# Mutational review of a minibinder against an ArsR-type HTH protein

The target is an HTH arsR-type domain-containing protein from Actinomycetota.

Target sequence: MISAQAQLQAERLSNGLAALAEPHRLLILRQLRRGPRTAGYLSRALGIAPSLASHHLAALVEAGLVTRRRVGSFVCYTAQTVKVRDLHQRLGVLAGATGPASDHAAEAAVDPC

Starting binder: SEESSEELKEFVDEFQAEVQEFLEELPPDARAEILEKFEEIKAGNYTAVEVIKKLAKLFQEILEKLS

The predicted pose of the binder on its target:
């Protein structure tokens, strides 16, 4: 019989793994490694609809893997990086690097973040 | 690249360490069985998404054995 504290840890580990078992979310984390981005940028970089990018970002924020911050009239998303690296963050970035390799990032210079 | 494969094995090892306290609660024969499955995941040529799914399944198996 496991403790209540261990049950909470188990739920957090399970939820984090579930959030990472989606290819678009892994590619988002890969994109965010280089700095904060808007949902619009990520939509274009991944070649997906803006509403789908926002959906994945919301899931990543709920899982604690991404934070969102308002900067002027824009919302910027940042990969959550702590001094002791989060296991889920590292696995997500690695998975993004090994998945679909091509980025549509050529003209990313217009992103307000 | 070979660096990506080694990084993925390292991450499996880190996940195994994260669940160590659950593993220590298992009877020795069940623990040995689970540890063998961790080695199988590392030895395979799986994508990171496949590894993530296998780790999630393995963790559920650990919790089921503890219930």
């Amino acid at each position: 019989m496991i403790s209540a504290q261990a049950q909470l840890q188990a739920e957090r580990l399970s939820n984090g793994l579930a959030a990472l078992a989606e290819p678009h979310r892994l590619l988002i984390l890969r994109q965010l490694r280089r700095g904060p981005r808007t949902a619009g940028y990520l939509s274009r970089a991944l070649g997906i609809a803006p509403s789908l990018a926002s959906h994945h970002l919301a899931a990543l924020v709920e899982a604690g893997l991404v934070t969102r911050r308002r900067v002027g009239s824009f919302v910027c998303y940042t990969a959550q990086t702590v001094k002791v690296r989060d296991l889920h963050q590292r696995l997500g970035v690695l998975a993004g690097a090994t998945g679909p390799a091509s980025d549509h990032a050529a003209e990313a210079a217009v992103d307000p973040c | 690249s070979e660096e990506s494969s080694e990084e993925l094995k390292e991450f499996v090892d880190e996940f195994q360490a994260e669940v160590q306290e659950f593993l220590e609660e298992l009877p020795p024969d069940a623990r040995a069985e689970i540890l063998e499955k961790f080695e199988e995941i590392k030895a395979g040529n799986y994508t990171a998404v496949e590894v993530i799914k296998k780790l999630a399944k393995l963790f559920q198996e650990i919790l089921e054995k503890l219930s």

All structures and all effects on binding described here are computed predictions, not measurements.

Trial 1. The binder receives p.Phe59Leu and p.Leu63Val in helix 3, where Phe59 rests against target Ala10 and Leu13, and Leu63 against Ala10. The pair comes out behind the starting design in the prediction. The variant cannot be placed reliably on the target. Both side chains shrink, which may leave the surface around the small target Ala10 underfilled.

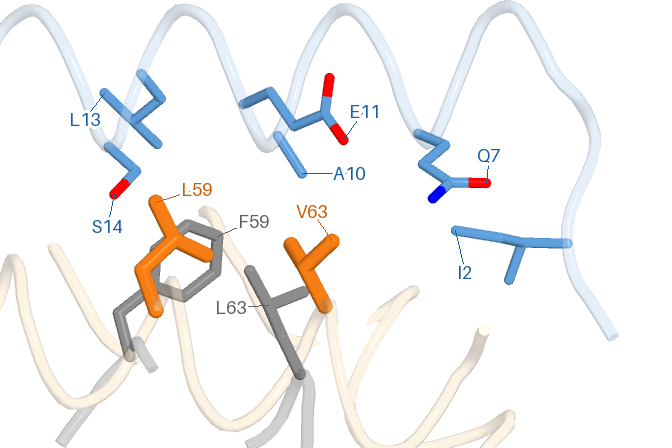
Binder p.Phe59Leu and p.Leu63Val near target Ala10, Leu13 and Ser14, with old side chains gray, new ones orange and target residues blue. The close-ups each come from a single predicted structure, whose polar contacts are dashed; the text counts only contacts that most of the models share.

Trial 2. Two tyrosines enter helix 3 through p.Leu55Tyr and p.Phe59Tyr. Leu55 only grazes target Leu17, while Phe59 covers target Ala10 and Leu13. The modelled interface deteriorates sharply, and no dependable binding geometry emerges. Extra bulk or buried hydroxyls may suit this nonpolar patch poorly, though neither tyrosine can be singled out.

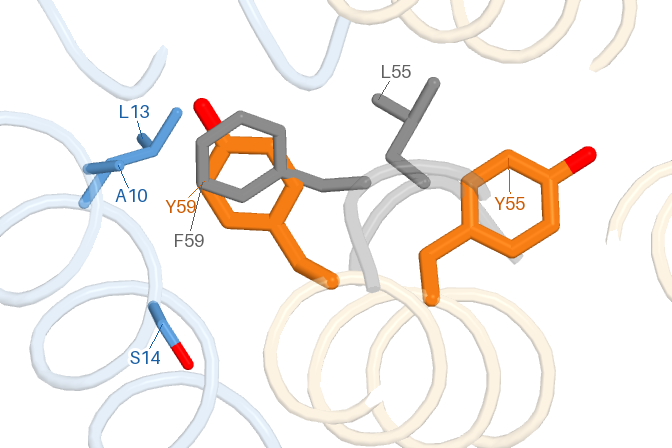
Binder p.Leu55Tyr and p.Phe59Tyr, with target Ala10, Leu13 and Ser14.

Trial 3. The mutation p.Ile52Val shortens a helix 3 residue nestled among target Leu17, Leu20, Ala21, Leu26 and Leu91. This variant is predicted to bind worse, and its position on the target is uncertain. Valine is just one carbon smaller, which suggests that this hydrophobic pocket needs a close fit.

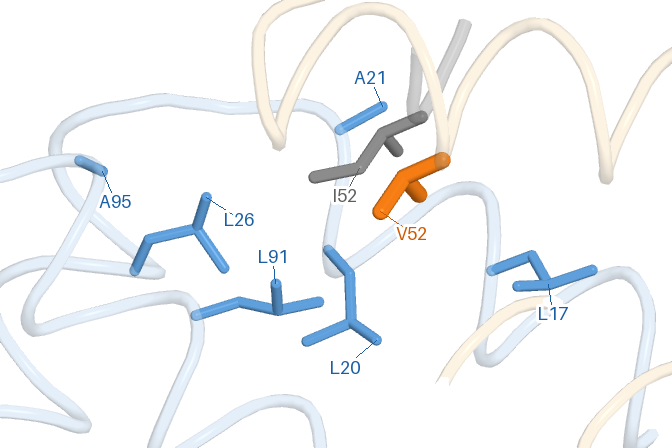
Binder p.Ile52Val among target Leu17, Leu20, Ala21, Leu26 and Leu91.

Trial 4. In helix 3, p.Ala48Trp replaces a methyl group that meets target Ala95. The incumbent stays ahead in the prediction. No trustworthy arrangement is found for the variant, perhaps because a gap spanned by two alanines has little room for an indole ring.

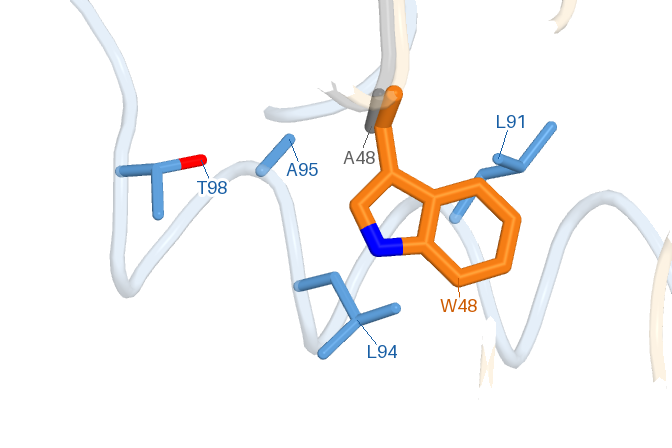
Binder p.Ala48Trp beside target Leu91, Leu94, Ala95 and Thr98.

Trial 5. Here p.Glu18Thr in helix 1 accompanies p.Leu66Met in helix 3. Glu18 has a backbone hydrogen bond with target Gln9 and leans on target Leu87, while Leu66 brushes target Met1 and Ile2. The modelled interface deteriorates, leaving no well-defined complex. Threonine is short and less suited to helices, so it may disturb the Glu18 contacts, but methionine could also contribute.

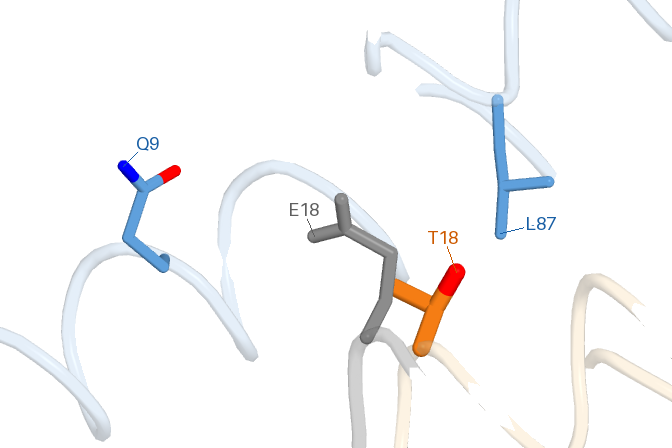
Binder p.Glu18Thr with target Gln9 and Leu87.

Trial 6. The mutations are p.Glu7Leu, at a helix 1 residue lying against target Leu94, and p.Leu66Glu, at the light contact with target Met1 and Ile2. Predicted binding is essentially unchanged, and the incumbent is retained. Leu7 still meets target Leu94 and Glu66 skims target Ile2, while binder Phe22 loses target Ile2 and binder Ala48 loses target Ala95. Both positions may be tolerant, or their effects may cancel.

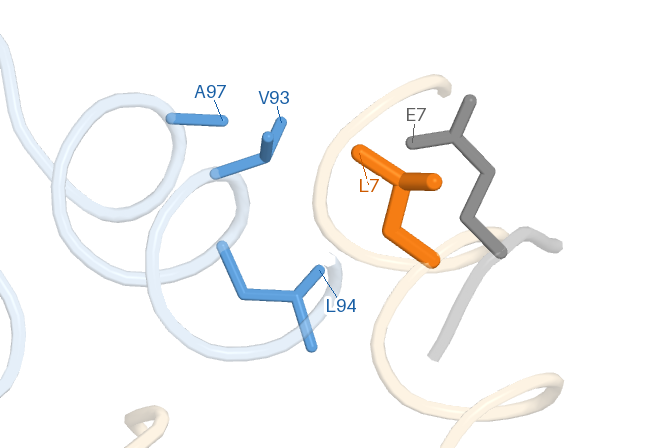
Binder p.Glu7Leu near target Val93, Leu94 and Ala97.

Trial 7. With p.Phe15Leu, helix 1 gives up an aromatic ring that contacts target Leu17. The variant falls behind in the prediction and has no reliable docked structure. Leucine is still hydrophobic, so the ring's reach or flat shape is probably what is missed.

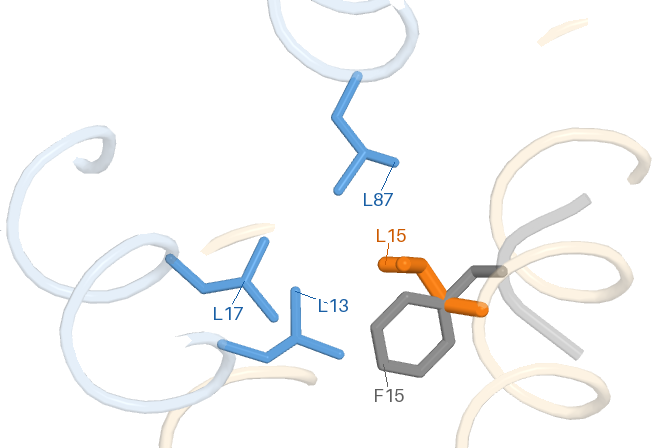
Binder p.Phe15Leu with target Leu13, Leu17 and Leu87.

Trial 8. The mutation p.Ile52Met returns to the pocket lined by target Leu17, Leu20, Ala21, Leu26 and Leu91. Binding is predicted to be worse, and the placement is again unresolved. Since both the smaller valine and the flexible, unbranched methionine lose, the pocket appears to favor isoleucine's particular shape.

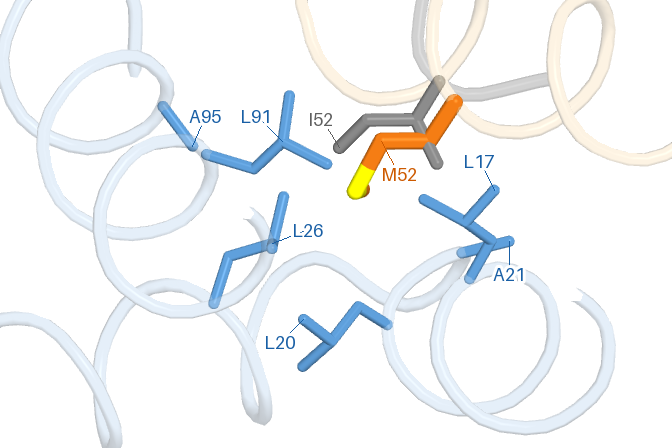
Binder p.Ile52Met among target Leu17, Leu20, Ala21, Leu26 and Leu91.

Trial 9. In helix 1, p.Phe22Glu puts an acid in place of the ring covering target Ile2, Ala6 and Ala10. The variant comes out far behind in the prediction, with no credible binding mode. The likely cost is twofold: hydrophobic contact disappears, and a charge faces side chains that cannot compensate for it.

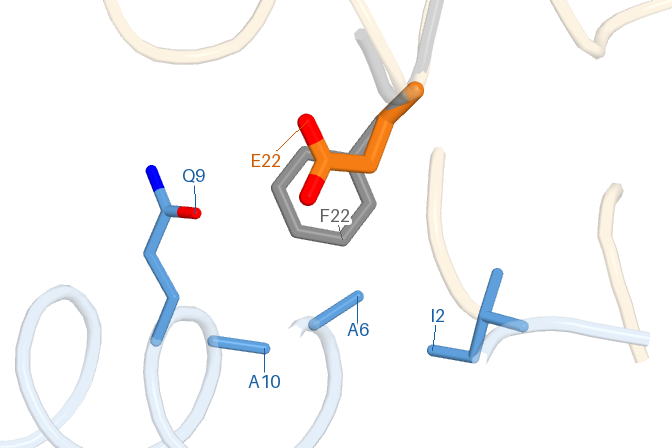
Binder p.Phe22Glu, laid onto the earlier design's pose, with target Ile2, Ala6, Gln9 and Ala10.

Trial 10. This trial combines p.Glu10Ala in helix 1 with p.Phe59Ile in helix 3. Glu10 forms a salt bridge with target Arg90, and Phe59 contacts target Ala10 and Leu13. The modelled interface deteriorates and the docking becomes uncertain. Losing either the charge pair or the ring could explain it. Every Phe59 replacement has lost, but always alongside another mutation.

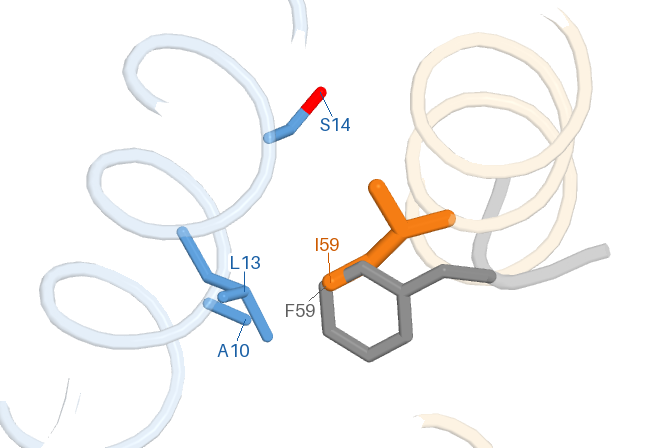
Binder p.Phe59Ile with target Ala10, Leu13 and Ser14.

Trial 11. The binder takes p.Glu7Asn, next to target Leu94, and p.Lys53Arg, where the helix 3 lysine lies against target Ala21. The pair comes out ahead in the prediction and becomes the incumbent. Asn7 keeps the contact with target Leu94, and Arg53 hydrogen-bonds to the backbone of target Ala21, although binder Ala48 no longer reaches target Ala95. A guanidinium group is well suited to an exposed loop carbonyl, but neither mutation is tested alone, so the gain belongs to both together.

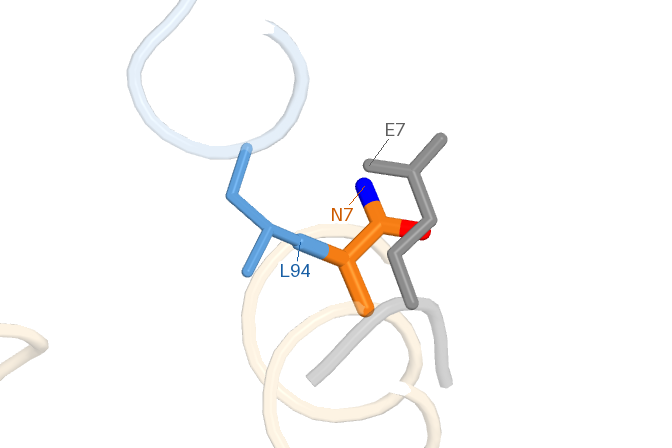
Binder p.Glu7Asn beside target Leu94.

Trial 12. In helix 3, p.Ala56Leu enlarges a residue that contacts target Leu17. The modelled interface improves, and the mutation is carried forward. Leu56 now spans target Ser14, Leu17 and Ala18. The small serine and alanine side chains seem to leave a hollow on the target helix that leucine can fill.

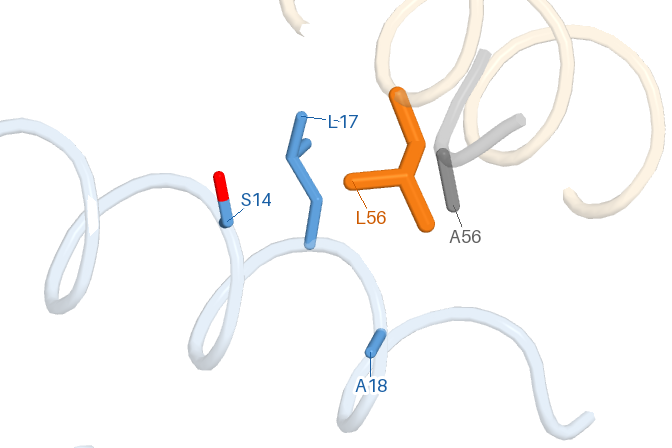
Binder p.Ala56Leu with target Ser14, Leu17 and Ala18.

Trial 13. Helix 1 receives p.Ala17Gln and p.Val19Tyr. Ala17 has no persistent contact with the target, and Val19 only grazes target Leu13. The variant is predicted to bind much worse than the incumbent and cannot be positioned with confidence. Tyrosine might crowd the interface or the binder's own core, but such sparse contacts do not establish a cause.

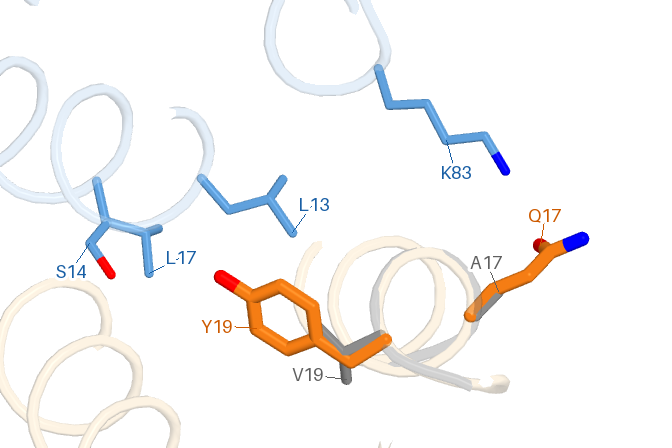
Binder p.Ala17Gln and p.Val19Tyr, laid onto the earlier design's pose, with target Leu13, Ser14, Leu17 and Lys83.

Trial 14. The charge reversal p.Glu18Arg is paired with p.Leu63Val. In the incumbent, Glu18 rests on target Leu13 and Leu63 on target Ala10. The modelled interface deteriorates greatly. Arg18 forms a salt bridge with target Asp86 and binder Phe15 gains target Leu13, while Val63 makes only glancing contact with target Gln7 and Ala10. The new charge pair apparently cannot offset the looser packing at the mutated positions.

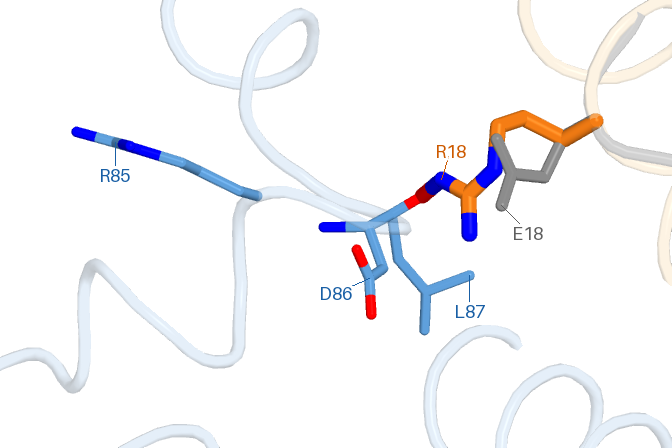
Binder p.Glu18Arg with target Arg85, Asp86 and Leu87, the old binder laid onto the new pose.

Trial 15. The mutation p.Leu8Phe alters a helix 1 residue that has no steady target contact in the incumbent. It comes out behind in the prediction. Phe8 does reach target Leu94, so the contacts do not explain the loss.

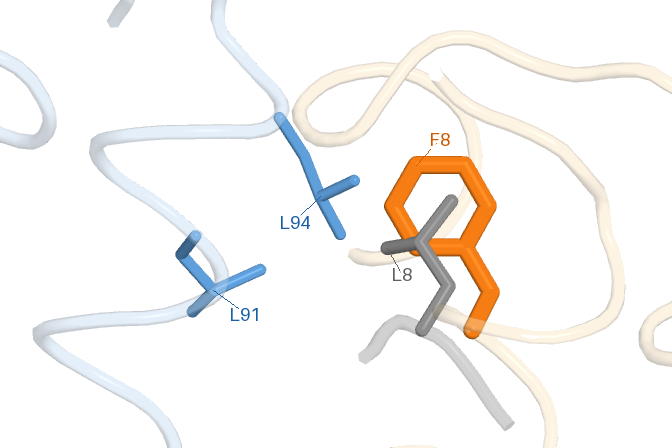
Binder p.Leu8Phe near target Leu91 and Leu94.

Trial 16. Now p.Glu18Arg is made alone, again replacing the glutamate against target Leu13. Predicted binding is much worse. Arg18 scarcely reaches target Leu13, the bridge to target Asp86 does not recur, and binder Val49 loses target Ala21. Arginine is thus enough to cause a large loss. As threonine also features in a losing variant, glutamate's fit may matter as well as its charge.

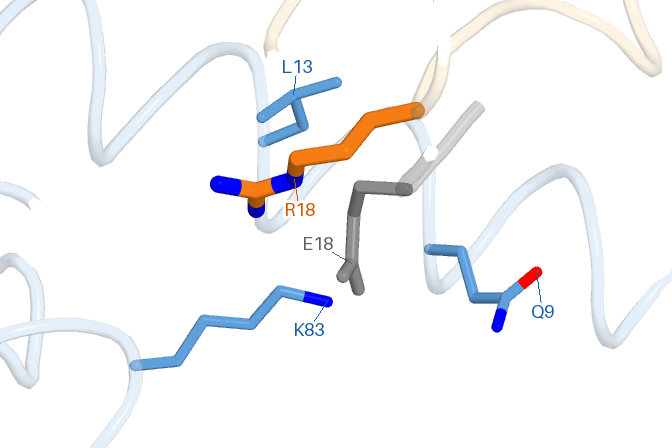
Binder p.Glu18Arg with target Gln9, Leu13 and Lys83.

Trial 17. In helix 3, p.Leu63Phe enlarges the side chain facing target Ala10. The variant lands far behind in the prediction, without a dependable position on the target. The rigid ring may not fit here. Both variants carrying valine also lose, which is consistent with a site sized for leucine, though those have second mutations.

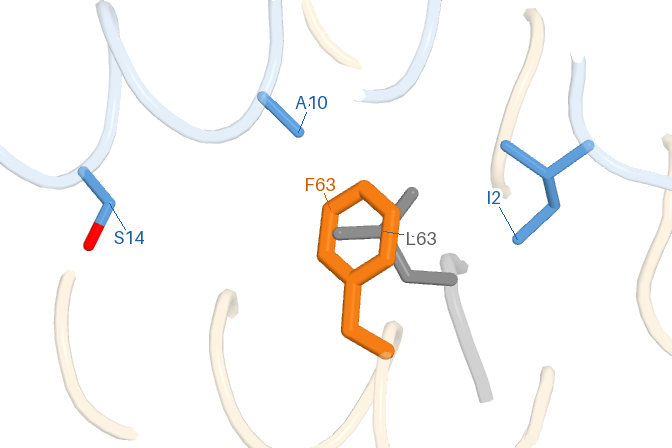
Binder p.Leu63Phe near target Ile2, Ala10 and Ser14.

Trial 18. Helix 1 takes p.Glu3Leu, at a residue with no lasting target contact, and p.Glu18Asn, opposite target Leu13. The modelled interface deteriorates severely. Asn18 retains only a faint contact with target Leu13. Meanwhile Leu3 meets target Leu94, binder Glu25 contacts target Ile2 and hydrogen-bonds to the backbone of target Met1, and binder Phe59 reaches target Ser14. These additions do not rescue the design. Losing Glu18 is a plausible cause, given the earlier trials, but Leu3 is not ruled out.

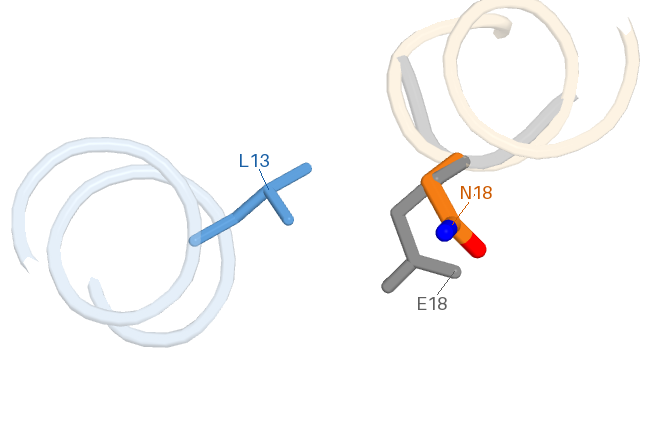
Binder p.Glu18Asn with target Leu13, the old binder laid onto the new pose.

Trial 19. The mutation p.Glu21Asn changes a helix 1 residue that lightly brushes target Gln9. The variant is predicted to bind better and replaces the incumbent. Asn21 hydrogen-bonds to target Gln9, and binder Glu18 regains its backbone hydrogen bond with the same residue. The shorter amide, able to both donate and accept hydrogen bonds, probably matches the glutamine better than the acid does.

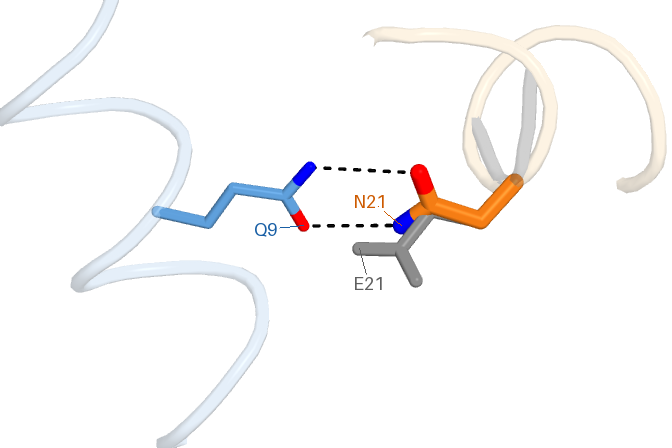
Binder p.Glu21Asn with target Gln9, the old binder laid onto the new pose.

The best design overall carries p.Glu7Asn, p.Glu21Asn, p.Lys53Arg and p.Ala56Leu. It comes out far ahead of the starting binder in the prediction, and its interface is modelled with confidence.

Final binder: SEESSENLKEFVDEFQAEVQNFLEELPPDARAEILEKFEEIKAGNYTAVEVIRKLLKLFQEILEKLS

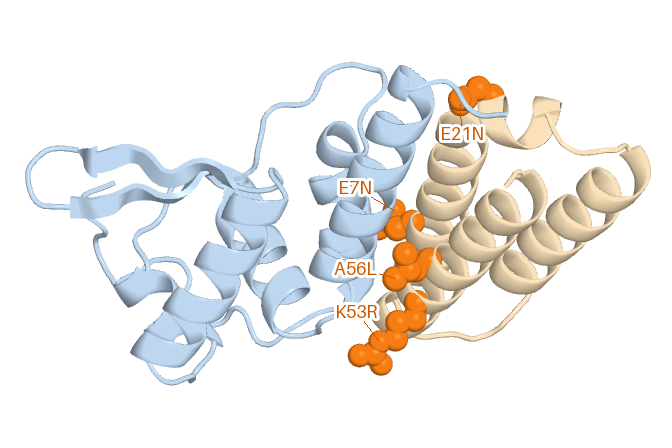
The whole final complex, with the target pale blue, the binder pale orange and the side chains that differ from the start as orange spheres.

For this target, the predictions favor a closely fitted hydrophobic face built from binder helices 1 and 3. Binder position 52 wants isoleucine, in the pocket formed by target Leu17, Leu20, Ala21, Leu26 and, in the final model, Leu94. Position 56 does better with leucine than alanine over target Ser14, Leu17 and Ala18. Phenylalanine is favored at binder position 15, against target Leu13, Leu17 and Leu87, and at 22, against target Ile2, Ala6, Gln9 and Ala10. Binder Leu63 and, on less direct evidence, Phe59 are worth keeping around target Ala10. Binder Phe11 contacts target Leu87 and Leu94 but is untested.

Around this face, the predictions favor specific polar partners: binder Asn21 and Glu18 at target Gln9, and binder Arg53 at the backbone of target Ala21, the last supported only together with Asn7. Glu18 is preferred to every replacement tried, even though it sits near the like-charged target Asp86. Binder Glu14 keeps a salt bridge with target Arg90, also untested.

The predictions weigh against shrinking or reshaping the fitted hydrophobic side chains, placing an acid at binder position 22 or arginine at 18, and introducing aromatic bulk at 8, 48 or 63. Tyrosine at 19, 55 or 59 is suspect too, though seen only in double mutants. A new contact is not sufficient evidence of progress, since several variants gain one and are still predicted to bind worse.